A minibinder against a jute methyltransferase

An isoleucine sits on the edge of a beta sheet, offering a partner both a backbone to pair with and a hydrophobic side chain to cover. It belongs to our target, a SAM dependent carboxyl methyltransferase from Corchorus olitorius. The structures and binding effects we will discuss are all inferred by computation, not observed in experiments.

Here is the target: MAKEVKEMLFMNKGDGENSYVKSSGYTVPKLTNGEGLPLNKGKIYISKTSLPAVSKAYLSQFQQDFLSFLRCRSSEMVTNGRMVLIIHGRETKDPADRDGCYVWEVLADAISYMVSQGLIDEEKLDSFNVPYYIASRDEVEDLVKKEGSFTTEFMDIIVINTLDITRSTPEFRAKNLRAFTEPIISYQFGEEIMDKLYDKVKEIIVEDSKLGKESTMGVSTIPVLKKIK

And here is the starting binder, 81 residues long: MKTLKELKKEFLEEAKKKARKIIKENNIRIRIYSPGSFSSYDEDSLFGAALGVVIILPEDVDLEKVRKSVKEFVEELYKLI

Predicted complex (target, then binder):
């Protein structure tokens, strides 16, 4: 039994079926008021202008997903087994921190432009929220404690301004942003408008770069978790 | 001029190359889970890889060496962006 779980956790070639926990999917946060109206109009993620209920809903969804993830790993791992996670993180207590929100703010602004041009229905923007959350180290640690199967042995963090390690242009960064985000954006808004949308994204990033307003920060949290039960 | 598809392919191949280095140096395997990522099943997206990479460690691994290798891996991924 313990050996079978170890072999599955070390991933067999060509067989991901038993290695992929079916509960590892991510769910879109519910962001409507008691009347079913959107709580986060004009935004697709947490923003500085969002109501506190918005960040609370994103955190709540992350908590459900991460607890489910931990429970599944607990059932698969042997006592004293360890795992290392690499997840996006933030150093601040504010989930609306600019560095974590920048990509989604740029996209929301580009989508808003498309709405003003009659190319996207405003209701599609206002009802859309990305299935995403950037947790702080404390938020991750609290969930590990709450779940109870693991202890955190280390909580490493990487904080990098990507312009310190690469000589990319803002046009190149916009192209990379498209590569990472287009699957989710096109699912919601349709493939037919992606070229125009991402042309606007590029325009925004190029201008932000000129004005010193672009965020190029990368933050990753790297917890080392030991199964204690 | 490289197409979007070619750029994604080059990024993924370089990321896989760096992951194989971690595997070789530490005699470990890497599993990718995306507990907070929409794109958990999309091999062409590094968004999920940066969000939910899980490395299950064998019992006798040198943990300090693994932590160093993982930090270097993350830094190398950021160079590709």
């Amino acid at each position: 039994m313990a050996k079978e779980v170890k072999e599955m956790l070390f991933m067999n070639k060509g067989d991901g079926e038993n290695s992929y926990v079916k509960s590892s999917g991510y769910t879109v946060p519910k962001l409507t008021n008691g009347e079913g109206l959107p709580l986060n109009k004009g935004k697709i993620y947490i923003s500085k202008t969002s109501l506190p209920a918005v960040s609370k809903a994103y955190l709540s969804q992350f908590q459900q997903d991460f607890l489910s993830f931990l429970r599944c790993r607990s059932s698969e791992m042997v006592t004293n087994g360890r795992m290392v996670l690499i997840i996006h993180g933030r150093e601040t207590k504010d989930p609306a921190d600019r560095d974590g929100c920048y990509v989604w703010e740029v996209l929301a602004d580009a989508i808003s432009y498309m709405v003003s041009q009659g190319l996207i229905d405003e209701e599609k923007l206002d009802s859309f929220n990305v299935p995403y959350y950037i947790a702080s180290r404390d938020e991750v640690e609290d969930l590990v404690k709450k779940e109870g199967s693991f202890t955190t042995e280390f909580m490493d963090i990487i904080v990098i301004n990507t312009l310190d390690i690469t000589r990319s242009t803002p046009e190149f960064r916009a192209k990379n942003l498209r590569a990472f985000t287009e699957p989710i954006i096109s699912y919601q808004f349709g493939e037919e408008i992606m070229d125009k949308l991402y042309d606007k994204v590029k325009e925004i990033i190029v201008e932000d770069s000129k004005l010193g307003k672009e965020s190029t920060m990368g933050v990753s949290t790297i917890p080392v978790l030991k199964k204690i039960k | 001029m490289k197409t979007l598809k070619e750029l994604k392919k080059e990024f993924l191949e370089e990321a896989k190359k760096k992951a194989r280095k971690i595997i070789k140096e530490n005699n470990i395997r890497i599993r990718i889970y995306s507990p907070g990522s929409f794109s958990s099943y999309d091999e062409d997206s590094l968004f999920g890889a940066a969000l939910g990479v899980v490395i299950i460690l064998p019992e006798d691994v040198d943990l300090e060496k693994v932590r160093k290798s993982v930090k270097e891996f993350v830094e190398e991924l950021y160079k590709l962006i």

That isoleucine is the target's I86. The binder's second strand pairs with the strand carrying it, while the binder's second helix lies across the sheet. The binder's first helix meets a target helix running through F172 and F180, and its first strand approaches target F69. Each mutant is built on the current lead and compared with it, beginning with this design.

We start with T3S+I32F, which is predicted to improve binding. Near the binder's N terminus, serine grazes target K175 just as threonine does. In the first strand, the larger phenylalanine turns a glancing contact with target M11 into real packing. The binder also shifts, bringing its F38 onto target F66 and F69 and taking its I81 off target F180. The added hydrophobic packing may explain the gain, though neither mutation is tested alone. Both are carried forward.

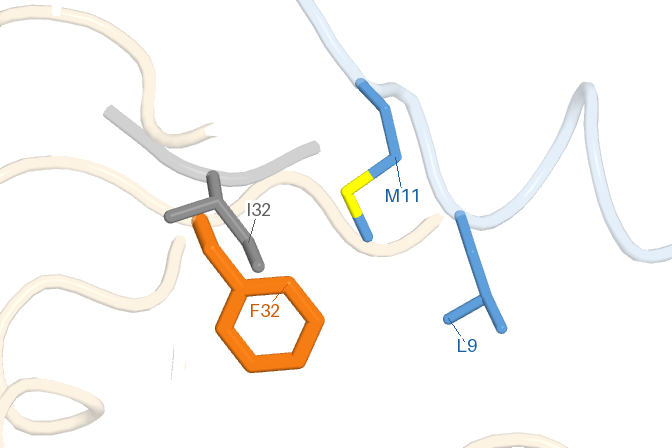
Binder I32F is shown with the old side chain in gray, the new one in orange, and target L9 and M11 in blue. The close-ups each come from a single predicted structure, whose polar contacts are dashed; the discussion ignores those that don't recur across predictions.

L4A, in the first helix, is predicted to stabilize the complex. Leucine rests against target K175 and R178, whereas alanine sits against R178 and A179. Elsewhere, binder I81 regains target F180, and binder S34 and E75 pick up target Y20 and I158, respectively. A small side chain that favors helices plausibly lets this end settle more comfortably. This becomes the current lead.

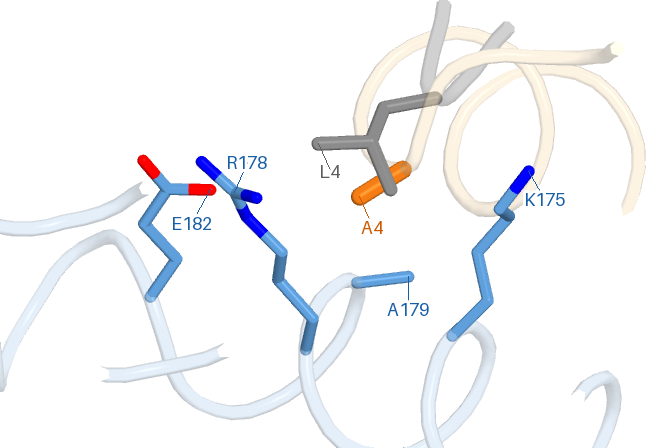
Binder L4A is shown beside target K175, R178, A179 and E182.

With L51E+E64A, predicted affinity is essentially unchanged. In the second strand, leucine only brushes target I86 and I87, while glutamate lies against I87, H88 and Y132 and hydrogen bonds to the latter two. In the second helix, alanine gives up a faint contact with target F154. Binder S34 and I81 lose their packing, so gains and losses may cancel. We keep the current lead.

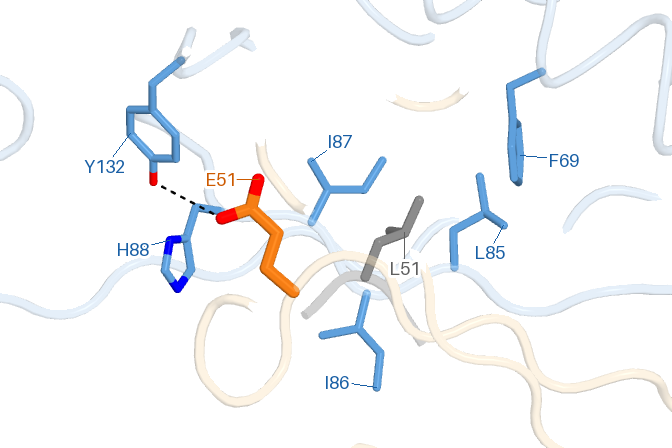
Binder L51E is shown among target F69, L85, I86, I87, H88 and Y132.

L7F+K8S is expected to hurt. Both mutations lie in the first helix. Phenylalanine keeps the leucine's contact with target F172 but trades K175 for N176 and A179. Lysine skims target A179 and P183, and serine reaches only A179. The binder moves, and its E75 leaves target I158. Perhaps the bulkier ring seats the helix less well, but losing the lysine could also matter. Neither mutation is kept.

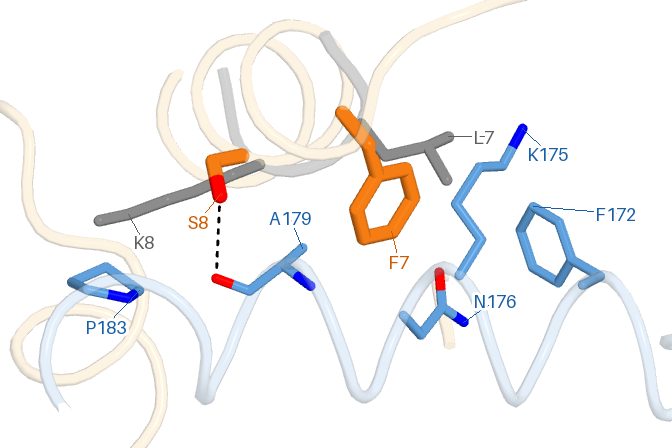
Binder L7F+K8S is shown with target F172, K175, N176, A179 and P183.

S40N+L46W, in the loop between the binder's strands, is predicted to leave binding about where it is. Asparagine drops the serine's slight contact with target N12. Tryptophan reaches target F180, where leucine has no lasting partner. An extra aromatic contact looks attractive, yet this pair brings no net benefit, and the current lead stands.

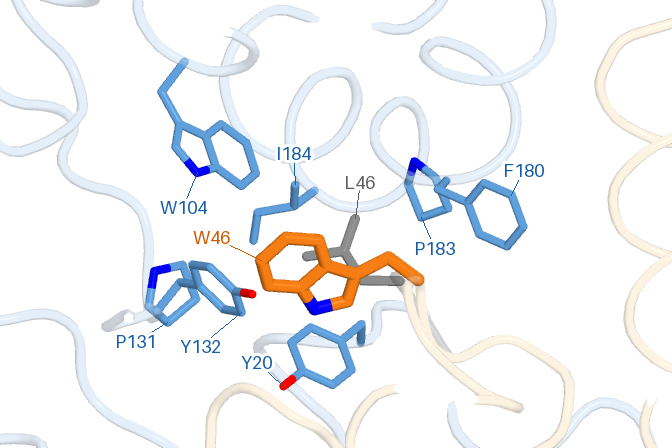
Binder L46W is shown with target Y20, W104, P131, Y132, F180, P183 and I184.

M1V+R67Q is predicted to impair binding. The binder's first residue stays at the fringe of target K175 either way. In the second helix, arginine lies against target F154 and V224 and forms a salt bridge with D156. Neutral glutamine preserves the packing but loses the bridge, and the binder shifts, shedding contacts with target Y20, I158 and F180. The missing charge pair is the likelier cause, and the mutant is set aside.

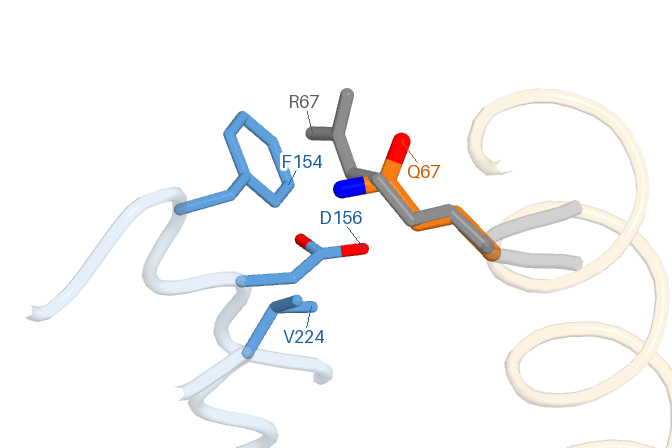
Binder R67Q is shown against target F154, D156 and V224.

With F11A+F38V, predicted affinity falls sharply. In the first helix, F11 covers target F180, which alanine no longer holds. In the loop, F38 nestles among target F62, D65, F66 and F69, while valine ends up at target Y20 in a repositioned complex. Binder K2, A4 and L7 also lose contacts along the target helix. Both rings appear suited to these aromatic patches, although we cannot divide the damage between them. Both phenylalanines stay.

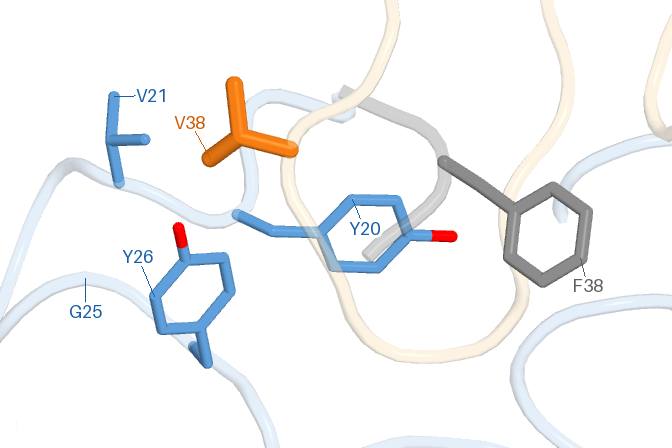
Binder F38V is shown near target Y20, V21, G25 and Y26, with the old binder laid onto the new pose.

L51V+F73D is predicted to destabilize the complex severely. Valine in the second strand actually sits more snugly on target I87 than leucine does. In the second helix, however, phenylalanine covers target I86, and aspartate makes no stable contact. The binder shifts, and its V70 comes off target V84. A short, charged side chain is costly to strip of water, which probably makes it a poor match for this hydrophobic surface. We discard the pair.

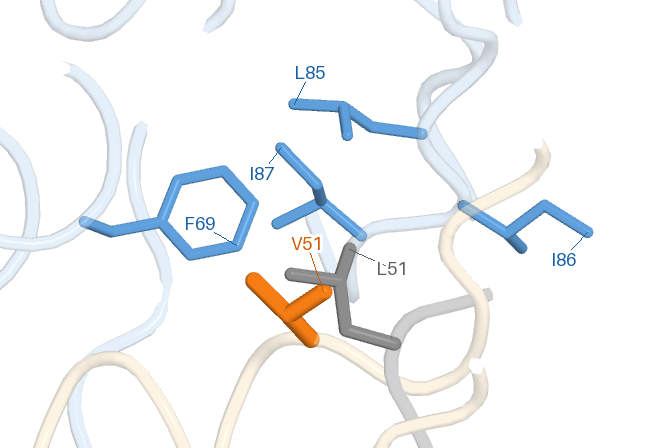
Binder L51V is shown beside target F69, L85, I86 and I87.

S3K+R20V is expected to make little difference. Lysine replaces the serine's light contact with target K175 by placing one positive charge near another. In the first helix, arginine only grazes target L9, whereas valine settles against V5 and M8. Repulsion may offset the new hydrophobic contact, or both may matter little. The current lead is unchanged.

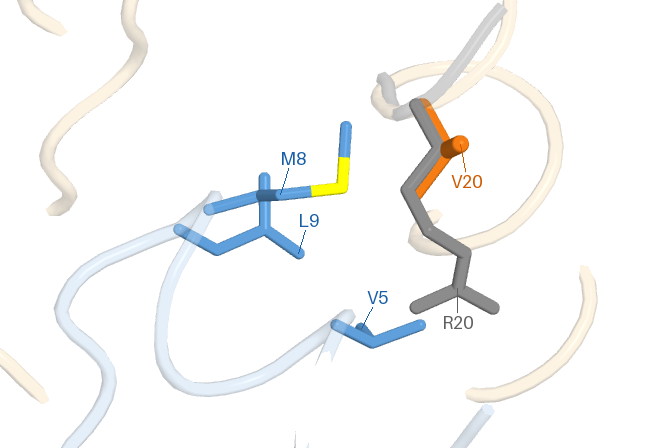
Binder R20V is shown with target V5, M8 and L9.

F73H+V74T is predicted to diminish binding greatly. In the current lead, these neighbors in the second helix both cover target I86. Histidine finds no steady partner, and threonine retains only the valine's contact with target I158. As the binder moves, its first strand loses a salt bridge to target E76 and packing on F69. Added polarity over I86 seems the likely problem, and neither mutation is retained.

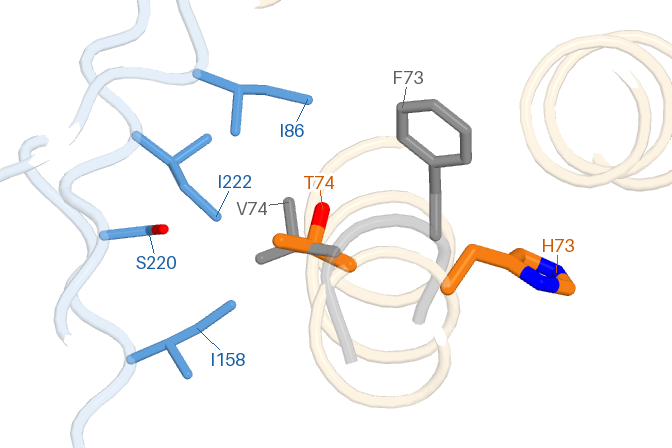
Binder F73H+V74T is shown with target I86, I158, S220 and I222.

F73H on its own is also predicted to impair binding severely. Position 73 again loses target I86 and the binder shifts, with new contacts at target M77 and N176 failing to compensate. Here we can assign the loss to one mutation. Histidine is aromatic but smaller and more polar than phenylalanine, so, together with the aspartate result, it suggests that this spot needs hydrophobic bulk. F73 stays.

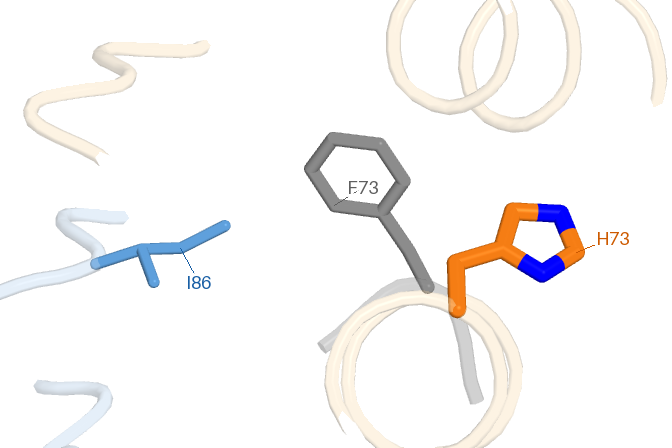
Binder F73H is shown next to target I86.

With D42L+R67K, predicted affinity falls. In the loop, leucine loses the aspartate's marginal contact with target S19. Lysine keeps the arginine's positive charge and its contact with target F154, but loses both V224 and the salt bridge to D156, and the binder shifts. As with glutamine, we may be seeing the value of arginine's reach and broad charged tip, though each replacement comes with another mutation. The current lead remains.

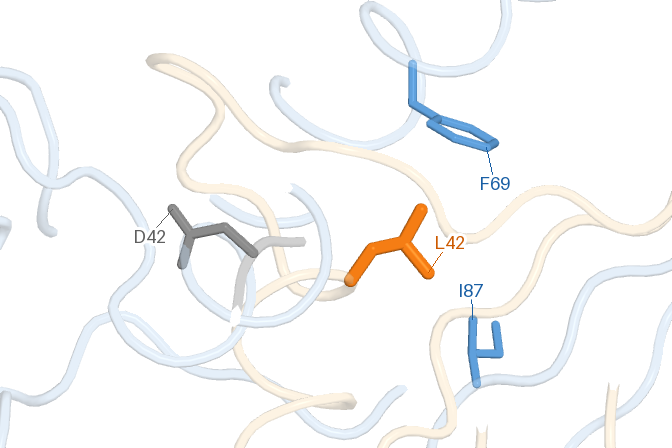
Binder D42L is shown with target F69 and I87, with the old binder laid onto the new pose.

S45Y+L80W is predicted to destabilize the complex. In the loop, tyrosine exchanges a faint contact with target Y20 for an equally faint one with I184. At the end of the second helix, leucine skims target F172, while tryptophan makes a backbone hydrogen bond to N176. Neither large ring finds firm packing, and the binder moves, losing contacts through its S34 and P35. The bulk may disturb more than it adds, and we leave it behind.

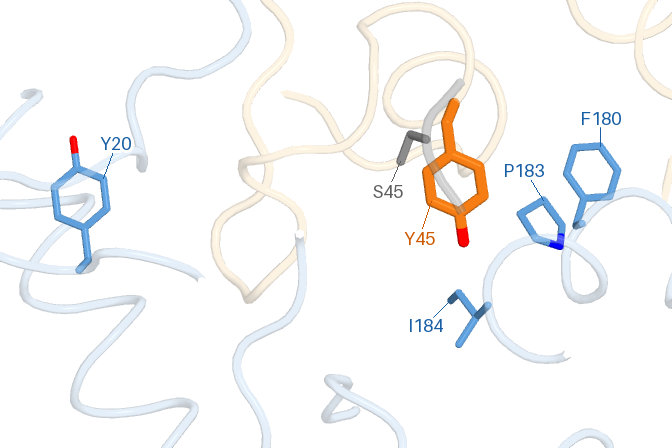
Binder S45Y is shown among target Y20, F180, P183 and I184.

S40P+E75K is predicted to boost binding. Proline in the loop gives up the serine's slight touch on target N12. In the second helix, glutamate contacts target I158 and I160, and lysine keeps only I158. Binder Y33 also loses a hydrogen bond to target R73, and binder S34 leaves target Y20. These contacts do not explain the gain. Proline might stiffen the loop, or the charge reversal might help, but both ideas are conjecture. This mutant becomes the current lead.

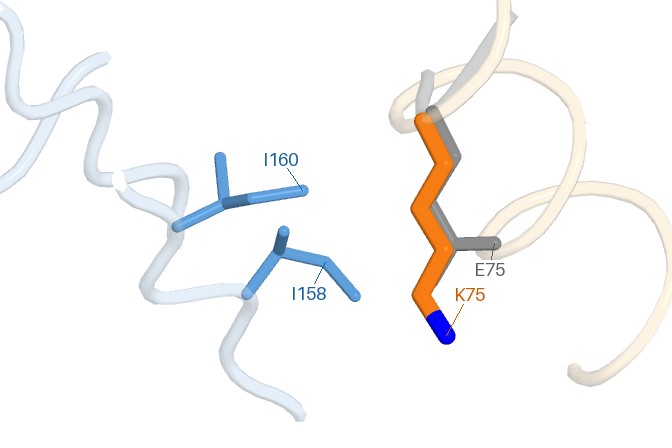
Binder E75K is shown beside target I158 and I160.

V53L+V54W, in the second strand, is expected to hurt. Originally, V53 lies against target F69 and L85, and V54 pairs its backbone with target V84. Now leucine pairs with target I86, while tryptophan lies among target F69, R73, M83 and L85. The binder shifts, its F38 loses target F69, and its P35 loses target Y132. The larger side chains seem to rearrange the strand pairing at the loop's expense, so the valines stay.

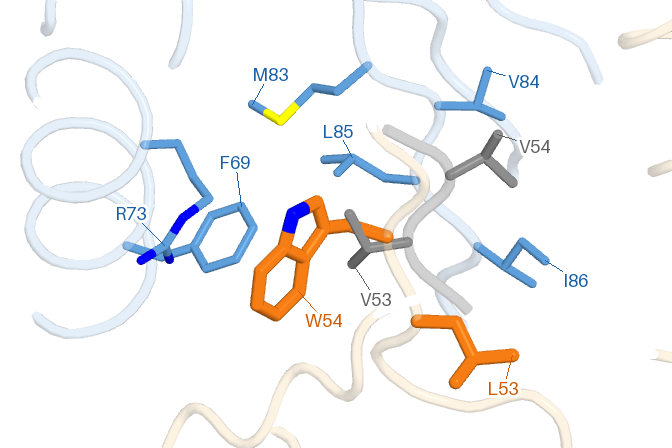
Binder V53L+V54W is shown with target F69, R73, M83, V84, L85 and I86.

The best design overall therefore carries T3S+L4A+I32F+S40P+E75K. It is predicted to bind far better than the starting design, and its interface is modelled with confidence.

Here is its sequence: MKSAKELKKEFLEEAKKKARKIIKENNIRIRFYSPGSFSPYDEDSLFGAALGVVIILPEDVDLEKVRKSVKEFVKELYKLI

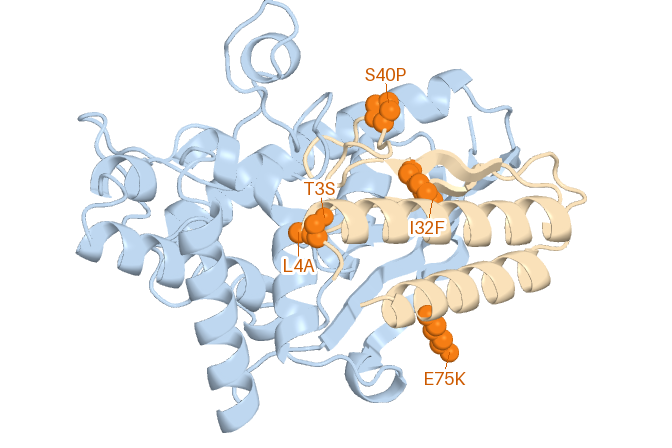
The whole final complex is shown with the target in pale blue, the binder in pale orange, and side chains that differ from the start as orange spheres.

So what does this target want? The predictions favor a binder strand paired with the backbone of target R82, V84 and I86, with compact valines at binder positions 53 and 54. Across the sheet, they favor hydrophobic cover from binder V70, F73 and V74, with the clearest evidence for phenylalanine at 73. Binder R67 and K71 form salt bridges with target D156, and arginine appears preferable at 67. Binder Y78 adds packing and hydrogen bonds around target S220, though no mutant tests it.

Beyond the sheet, the predictions favor aromatic rings at binder positions 11 and 38, facing target F180 and the patch around F66, and a small residue at binder position 4. Binder S3 with F32, and P40 with K75, are supported as pairs. The predictions argue against polar side chains over target I86, against trimming both aromatic anchors, and against enlarging the two strand valines together. Extra contacts alone are no assurance of better predicted binding, especially when the binder gives up existing ones to make them.